Student: The target is a ribosomal protein L7Ae/L30e/S12e/Gadd45 domain-containing protein from Eubacteriales.

Target sequence: MKNPKIDAYIGFAARSRNCLGGFTGVEGAIKSKKAKLVIGDVLLKENTREKLQRMCQMHGVPIIYLEEPGSAAGKHNNLCLAILDHGLAQAIRKAYEAQGVKHDGKDR

Starting nanobody, numbered sequentially: QVQLQESGGGLVQAGGSLRLSCAASGGTFSNYAMGWFRQAPGKEREFVAASGWSGGSTYYADSVRGRFTISRDNAKNTVYLEMNSLKPEDTAVYYCAATPYASRDYSNEEKYSFWGQGTQVTVSS

Structure prediction before any mutation:
Amino acid sequence: MKNPKIDAYIGFAARSRNCLGGFTGVEGAIKSKKAKLVIGDVLLKENTREKLQRMCQMHGVPIIYLEEPGSAAGKHNNLCLAILDHGLAQAIRKAYEAQGVKHDGKDR
Amino acid sequence: QVQLQESGGGLVQAGGSLRLSCAASGGTFSNYAMGWFRQAPGKEREFVAASGWSGGSTYYADSVRGRFTISRDNAKNTVYLEMNSLKPEDTAVYYCAATPYASRDYSNEEKYSFWGQGTQVTVSS
């Protein structure tokens, strides 16, 4: 599901030089502790998704999955992004949780 | 790597209350969603409750909704499970778990990367 608020935050991150795209750039940002949030495309192939998840787990970096996050960043065909700014990462995370994830009778 | 340690388990009469704590160390706690799972003897481990990164989003299994409350204190790196109106069927080992992965389903134990060793809760009739 697309969320215009999240897309706007991603766009702002990209315009302010706080967003890296592509697996190599994201990997580097995770390992150098610059990545404050990783965003994967829901279309990521399973092997790539598992590698990204393991890196995020290893380095304690939050990760979410969205539809077409590369488009929101103006990074056509990039299937993963790293958000480098703490404040923007927090805003995206807050908006992501607010749209709700349905589990066994979720309460909010 | 984050390490998790549960405490607060014990023996309690049906209708009673317990508060479980799970202390986290070795990582940035606010980057993790936290969950509680439980496993009764002879049964598969099942989801109990989860707290998103901010603590404002909480999720419960239907069997505990209204009776259990999950909360977190990011300043103390601790997640809690307050259990009220306990029933004998709540008897289990309770596990705390953590994940940086929060895109879909907090009830899926496969998404949790770090696990505590568990604390026993026994509810007598």

All structures and binding changes here are predictions rather than measurements.

What happens when the first round changes nanobody asparagine 31 to threonine, tryptophan 53 to arginine and proline 100 to leucine?

Tutor: The predicted effect is negative. These changes span all three binding loops, but neither version settles convincingly on the target, so contacts offer no explanation.

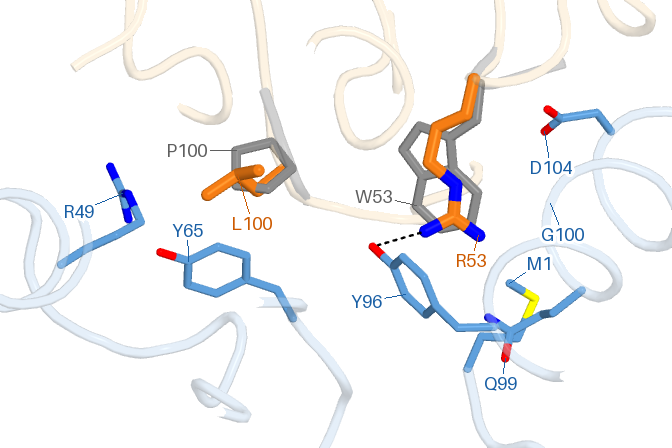
Tryptophan 53 to arginine and proline 100 to leucine are overlaid on the new pose near target Tyr65 and Tyr96, with old side chains gray, new ones orange and target residues blue. Here and below, any dashes link polar atoms that lie close in one sampled model; the text goes by what most predictions agree on, which may be fewer bonds.

Student: What about serine 30 to alanine, asparagine 31 to leucine and proline 100 to valine?

Tutor: They are predicted to impair binding. CDR1 becomes more hydrophobic and CDR3 loses a rigid residue, while placement stays uncertain.

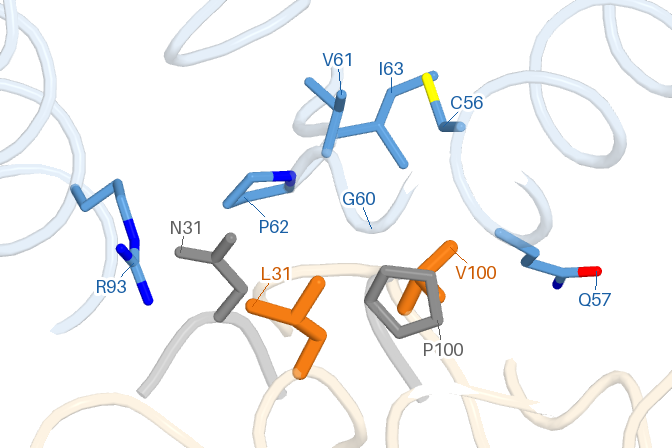
Proline 100 to valine and asparagine 31 to leucine appear near target Gln57, Pro62 and Arg93.

Student: And serine 54 to arginine with serine 103 to tyrosine?

Tutor: That gives a predicted loss. Enlarging these CDR2 and CDR3 residues yields no dependable complex, and the start remains the parent sequence.

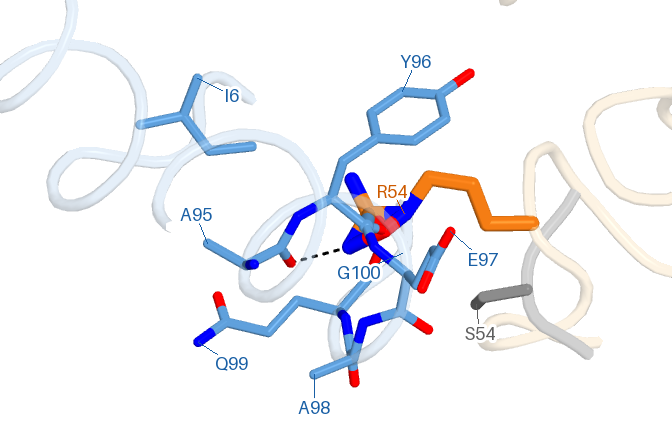
Serine 54 to arginine is overlaid on the new pose near target Tyr96 and Glu97.

Student: What does alanine 102 to leucine do?

Tutor: It is predicted to improve binding greatly and enters the parent sequence. The nanobody now has a credible placement, with Leu102 in CDR3 resting against target Tyr96 and Glu97 and hydrogen-bonding to that tyrosine through its backbone. The larger hydrophobic side chain probably anchors the loop against this helix.

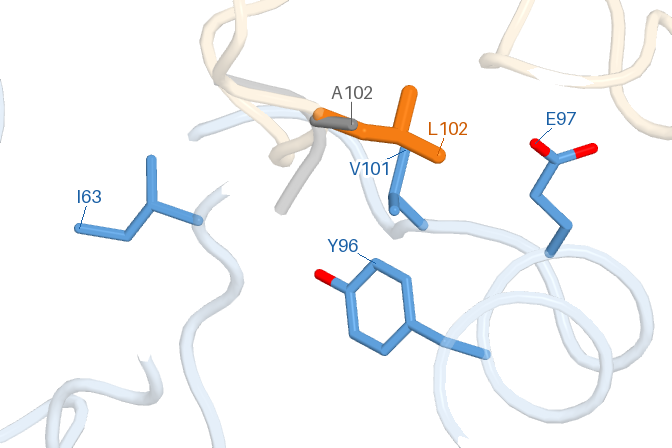
Alanine 102 to leucine appears beside target Ile63, Tyr96 and Glu97.

Student: Next door, how does serine 103 to phenylalanine fare?

Tutor: The modelled interaction gets much weaker. Serine only grazes target Tyr65, Tyr96 and Val101, and with phenylalanine the placement becomes unreliable. A bulky ring may fit poorly here.

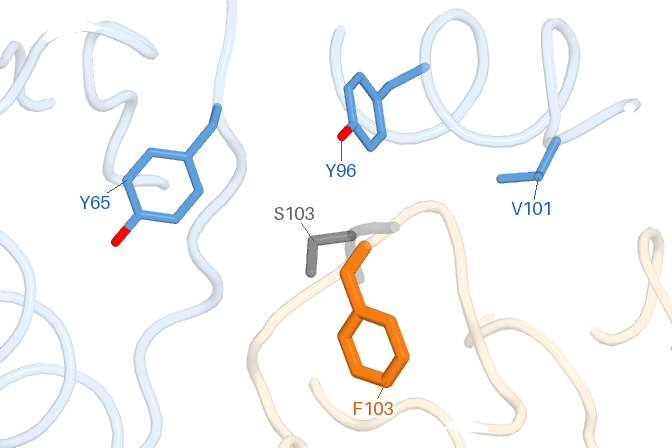
Serine 103 to phenylalanine appears near target Tyr65, Tyr96 and Val101.

Student: What about glycine 55 to aspartate, tyrosine 101 to aspartate and serine 113 to alanine?

Tutor: This round brings a large predicted gain, and all three carry forward. In CDR3, Asp101 keeps tyrosine's hydrogen bond to target Gln53 and packing on Ile63, but gives up target Arg49 and Tyr65. Ala113 touches target Gln57 without serine's hydrogen bond, while Asp55 in CDR2 has no stable partner.

The nanobody also shifts: its Trp53 leaves target Pro62, Ile64 and Tyr96 for Gln90, Lys94 and a hydrogen bond to Glu97. This reseating may explain the gain, but no single change can be credited.

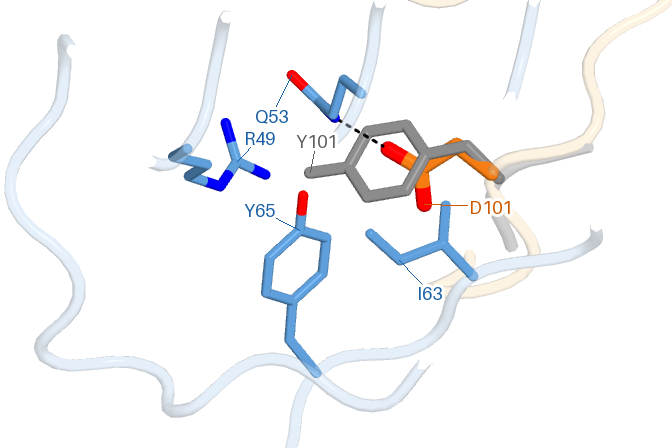
Tyrosine 101 to aspartate appears with target Arg49, Gln53, Ile63 and Tyr65.

Student: And asparagine 31 to tryptophan?

Tutor: It is expected to reduce affinity sharply. Asn31 in CDR1 hydrogen-bonds to the target's Gly60 backbone and Arg93, and lies against Pro62. Tryptophan leaves no trustworthy placement, suggesting that a compact amide better bridges this loop and helix.

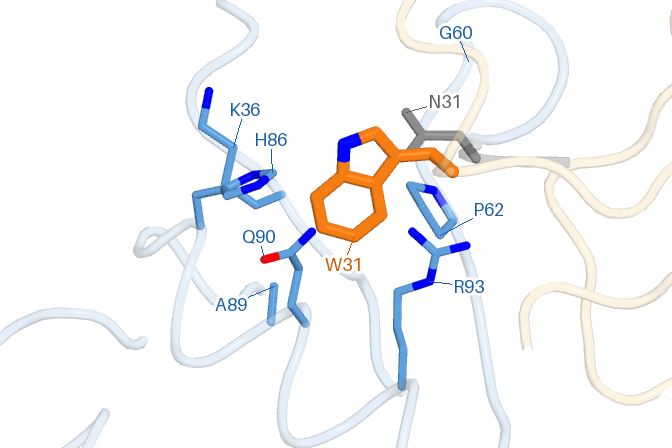
Asparagine 31 to tryptophan appears near target Gly60, Pro62 and Arg93.

Student: What follows from phenylalanine 114 to leucine?

Tutor: A large predicted loss follows. At the end of CDR3, leucine packs against target Gln57, which phenylalanine only brushes. However, nanobody Trp53, Leu102 and Arg104 lose their packing on target Gln90, Arg93 and Tyr96, respectively. The ring may help position the loops.

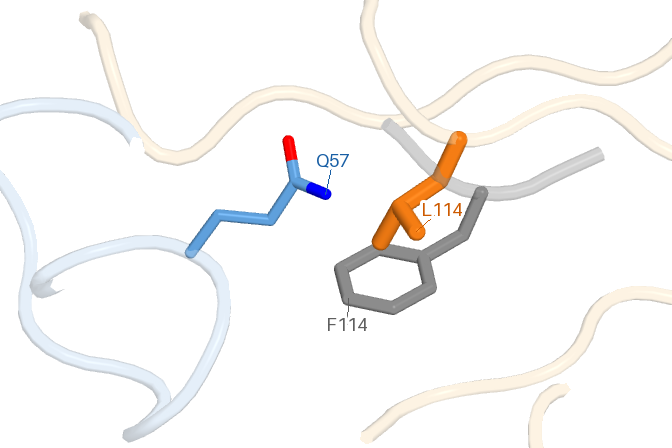
Phenylalanine 114 to leucine appears beside target Gln57.

Student: How about tyrosine 32 to arginine, serine 57 to alanine and serine 103 to threonine?

Tutor: The predicted effect is strongly negative, with no reliable complex. Alanine lacks the hydroxyl of Ser57, which bonds to target Glu97. That may matter, though the lightly contacting nanobody positions 32 and 103 could also contribute.

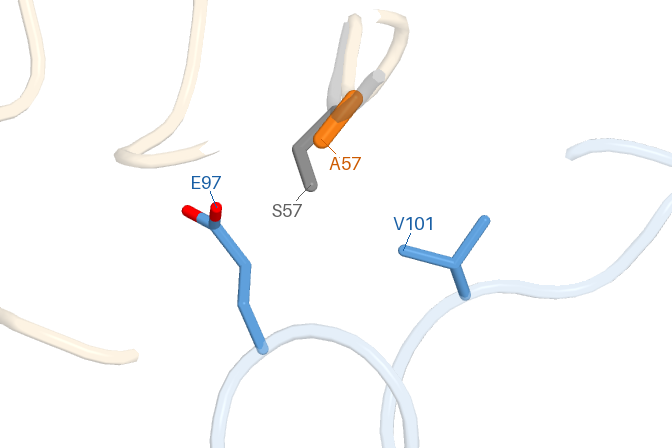
Serine 57 to alanine is overlaid on the earlier pose near target Glu97 and Val101.

Student: And asparagine 31 to glutamate, proline 100 to glutamate and aspartate 101 to methionine?

Tutor: Together they are predicted to impair binding severely, and placement becomes uncertain. Nanobody Pro100 ordinarily touches target Gln57 and pairs backbone to backbone with Ile63, so its rigidity may brace CDR3 along that strand. The hydrogen-bonding side chains of nanobody Asn31 and Asp101 are replaced too, leaving the cause unresolved.

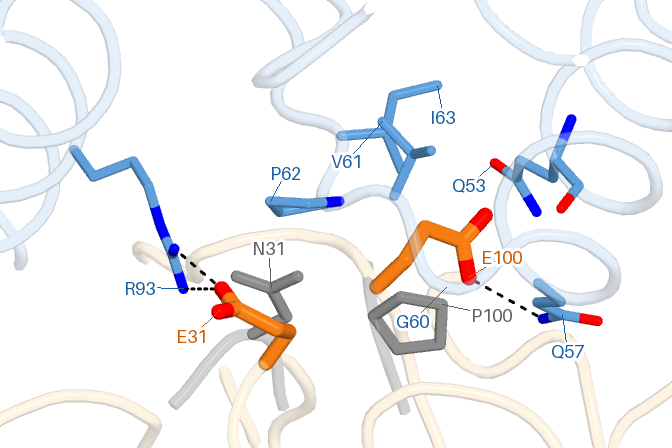
Proline 100 to glutamate and asparagine 31 to glutamate appear near target Gln57, Ile63 and Arg93.

Student: What about aspartate 55 to glycine with alanine 113 to proline?

Tutor: The modelled interaction gets stronger, making this the parent sequence. Position 55 still lacks a stable partner, and Pro113 touches target Gln57 as alanine does. Nanobody Phe114 now packs there too, and Ser57 adds a backbone hydrogen bond to target Glu97, although nanobody Lys111 approaches the similarly charged target Arg49. Proline may stiffen CDR3, but its effect is not isolated.

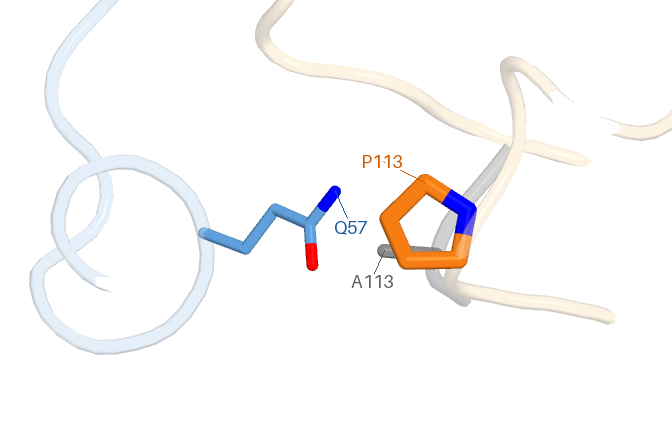
Alanine 113 to proline appears beside target Gln57.

Student: How do asparagine 31 to threonine and proline 113 to serine fare?

Tutor: They are expected to reduce affinity greatly. Thr31 lies against target Gly60, Val61 and Pro62 but loses asparagine's hydrogen bonds. Ser113 gains one to target Gln57, apparently too little to offset the lost bonds or rigidity.

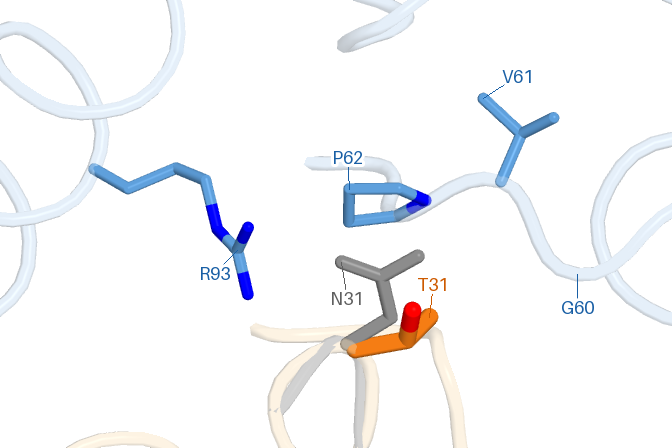
Asparagine 31 to threonine appears with target Gly60, Val61, Pro62 and Arg93.

Student: And tryptophan 53 to glycine with serine 103 to asparagine?

Tutor: The predicted loss is large. Glycine removes the ring that covers target Gln90, Arg93 and Lys94. The nanobody shifts, CDR2 makes new backbone bonds to target Glu97, and Asn103 bonds to target Tyr96. These polar contacts seem a poor substitute for broad packing, though either change could be responsible.

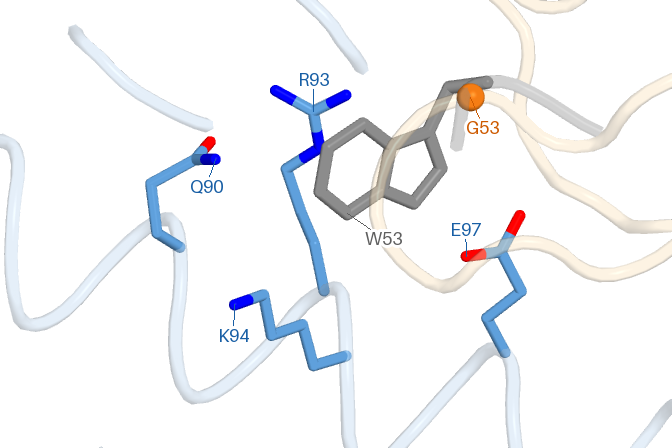
Tryptophan 53 to glycine appears with target Gln90, Arg93, Lys94 and Glu97.

Student: What about serine 57 to valine, aspartate 101 to methionine and proline 113 to histidine?

Tutor: The modelled interaction gets far weaker. Val57 and Met101 still touch target Glu97 and Gln53, respectively, but lose the hydrogen bonds, while His113 gains one to target Gln57. Nanobody Trp53 slides back toward target Pro62 and Ile64. The lost polar contacts may help hold the parent's orientation.

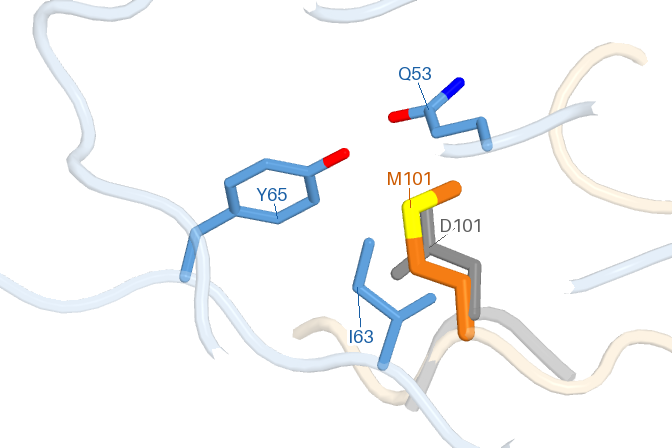
Aspartate 101 to methionine appears with target Gln53, Ile63 and Tyr65.

Student: And serine 30 to tryptophan, serine 103 to tyrosine and arginine 104 to tryptophan?

Tutor: Their predicted effect is strongly negative. Trp30 adds packing on target His86, Gln90 and Arg93, and Tyr103 on target Tyr65. Trp104 trades arginine's contacts with target Tyr96 and Gly100 for target His103 and Asp104. Nanobody Trp53 and Ser57 also lose contacts, so the added bulk may disturb CDR2's fit.

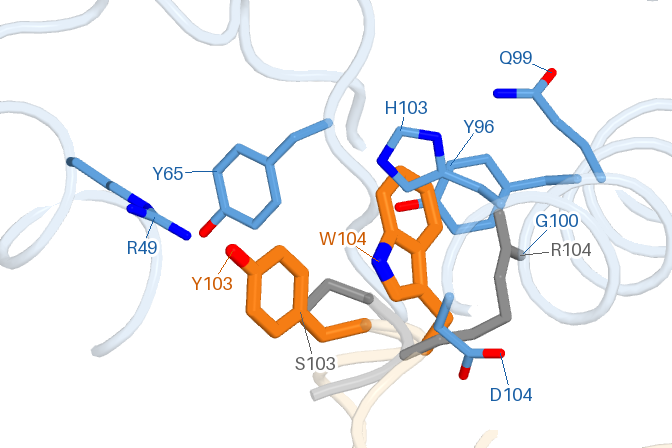
Arginine 104 to tryptophan and serine 103 to tyrosine appear near target Tyr65, Tyr96, His103 and Asp104.

Student: What does glycine 52 to lysine do?

Tutor: It is predicted to impair binding substantially. This CDR2 glycine skims target Glu97, whereas lysine finds no lasting partner and the nanobody sits differently. The parent's arrangement probably lacks room for a long side chain.

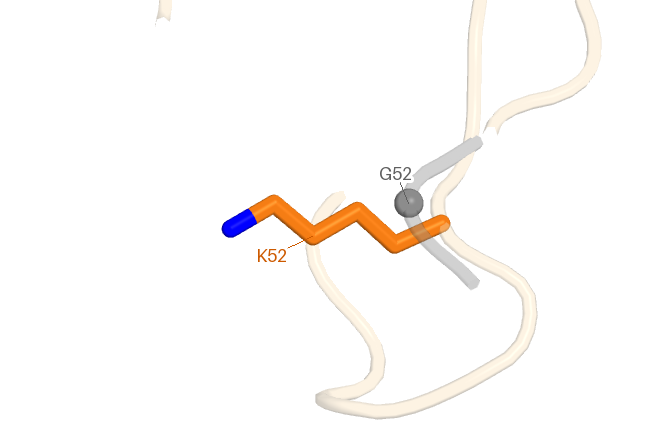
Glycine 52 to lysine is overlaid on the new pose, with no target residue close enough to draw.

Student: How about arginine 104 to valine?

Tutor: Predicted binding is essentially unchanged, and the parent sequence stays. Valine loses arginine's hydrogen bond to the target Tyr96 backbone and its packing. As the nanobody shifts, its Ser103 engages target Ile64, Tyr65 and Tyr96, perhaps compensating for this and for lost CDR2 bonds to target Glu97.

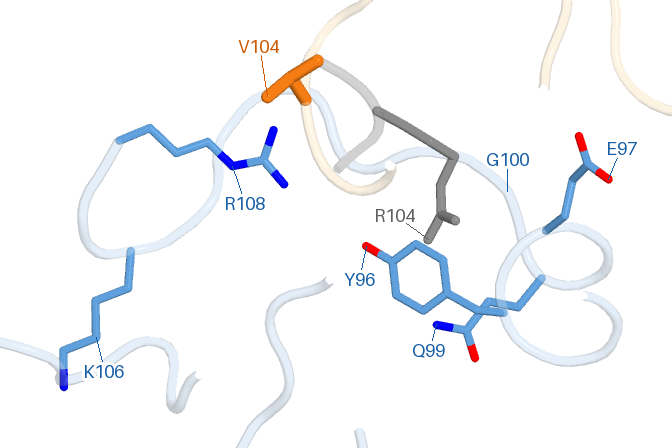
Arginine 104 to valine appears near target Tyr96 and Gly100.

Student: And serine 30 to aspartate with serine 57 to glycine?

Tutor: The pair is expected to reduce affinity. Asp30 keeps the backbone bond to target Arg93, but nanobody positions 57 and 54 lose their hydrogen bonds to target Glu97, a plausible source of the loss.

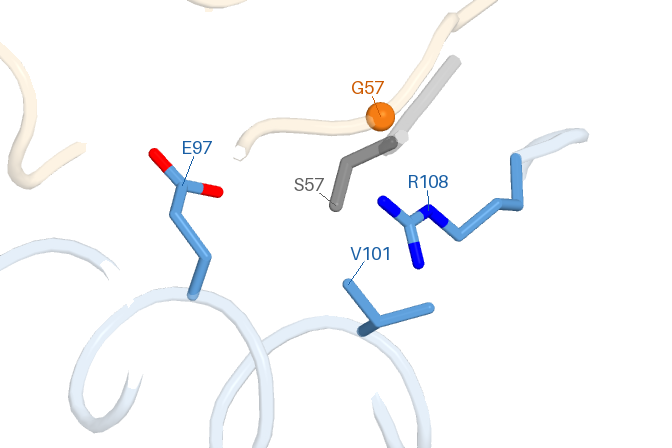
Serine 57 to glycine appears near target Glu97, Val101 and Arg108.

Student: Which design comes out best overall?

Tutor: The parent sequence from round eleven does, with a large predicted gain over the start. It carries tyrosine 101 to aspartate, alanine 102 to leucine and serine 113 to proline.

Its sequence is: QVQLQESGGGLVQAGGSLRLSCAASGGTFSNYAMGWFRQAPGKEREFVAASGWSGGSTYYADSVRGRFTISRDNAKNTVYLEMNSLKPEDTAVYYCAATPDLSRDYSNEEKYPFWGQGTQVTVSS

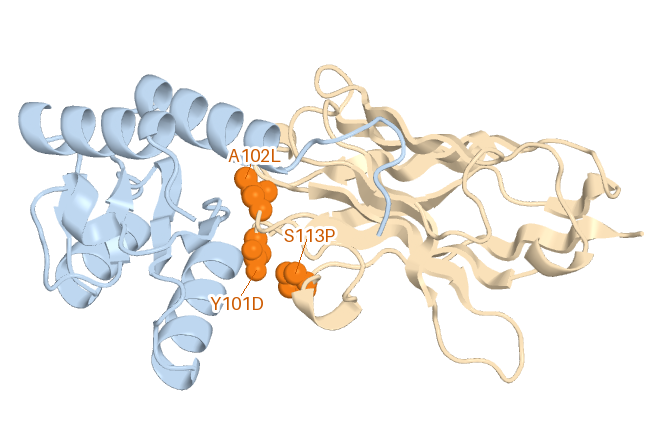
The whole final complex shows the target in pale blue and the nanobody in pale orange, with side chains that differ from the start as orange spheres.

Student: What does this target want from a binder?

Tutor: The predictions favor a CDR3 whose Pro100 and Leu102 pair with the backbone of target Ile63. Hydrophobic Leu102, the only gain traced to a single change, also packs against target Pro62 and Arg93. Around it, they favor Asp101 bonding to target Gln53, and rigid Pro113 and aromatic Phe114 against target Gln57, though the evidence for nanobody positions 100, 101 and 113 comes from combined changes.

In the other loops, they favor compact, polar Asn31 between target Gly60 and Arg93, the broad Trp53 ring along the helix, and small hydroxyl-bearing Ser54 and Ser57 around target Glu97. Nanobody position 104 tolerates valine. The predictions argue against bulk at nanobody positions 31, 52 and 103, and against trading the hydrogen bonds of Asn31 and Ser57 for extra packing.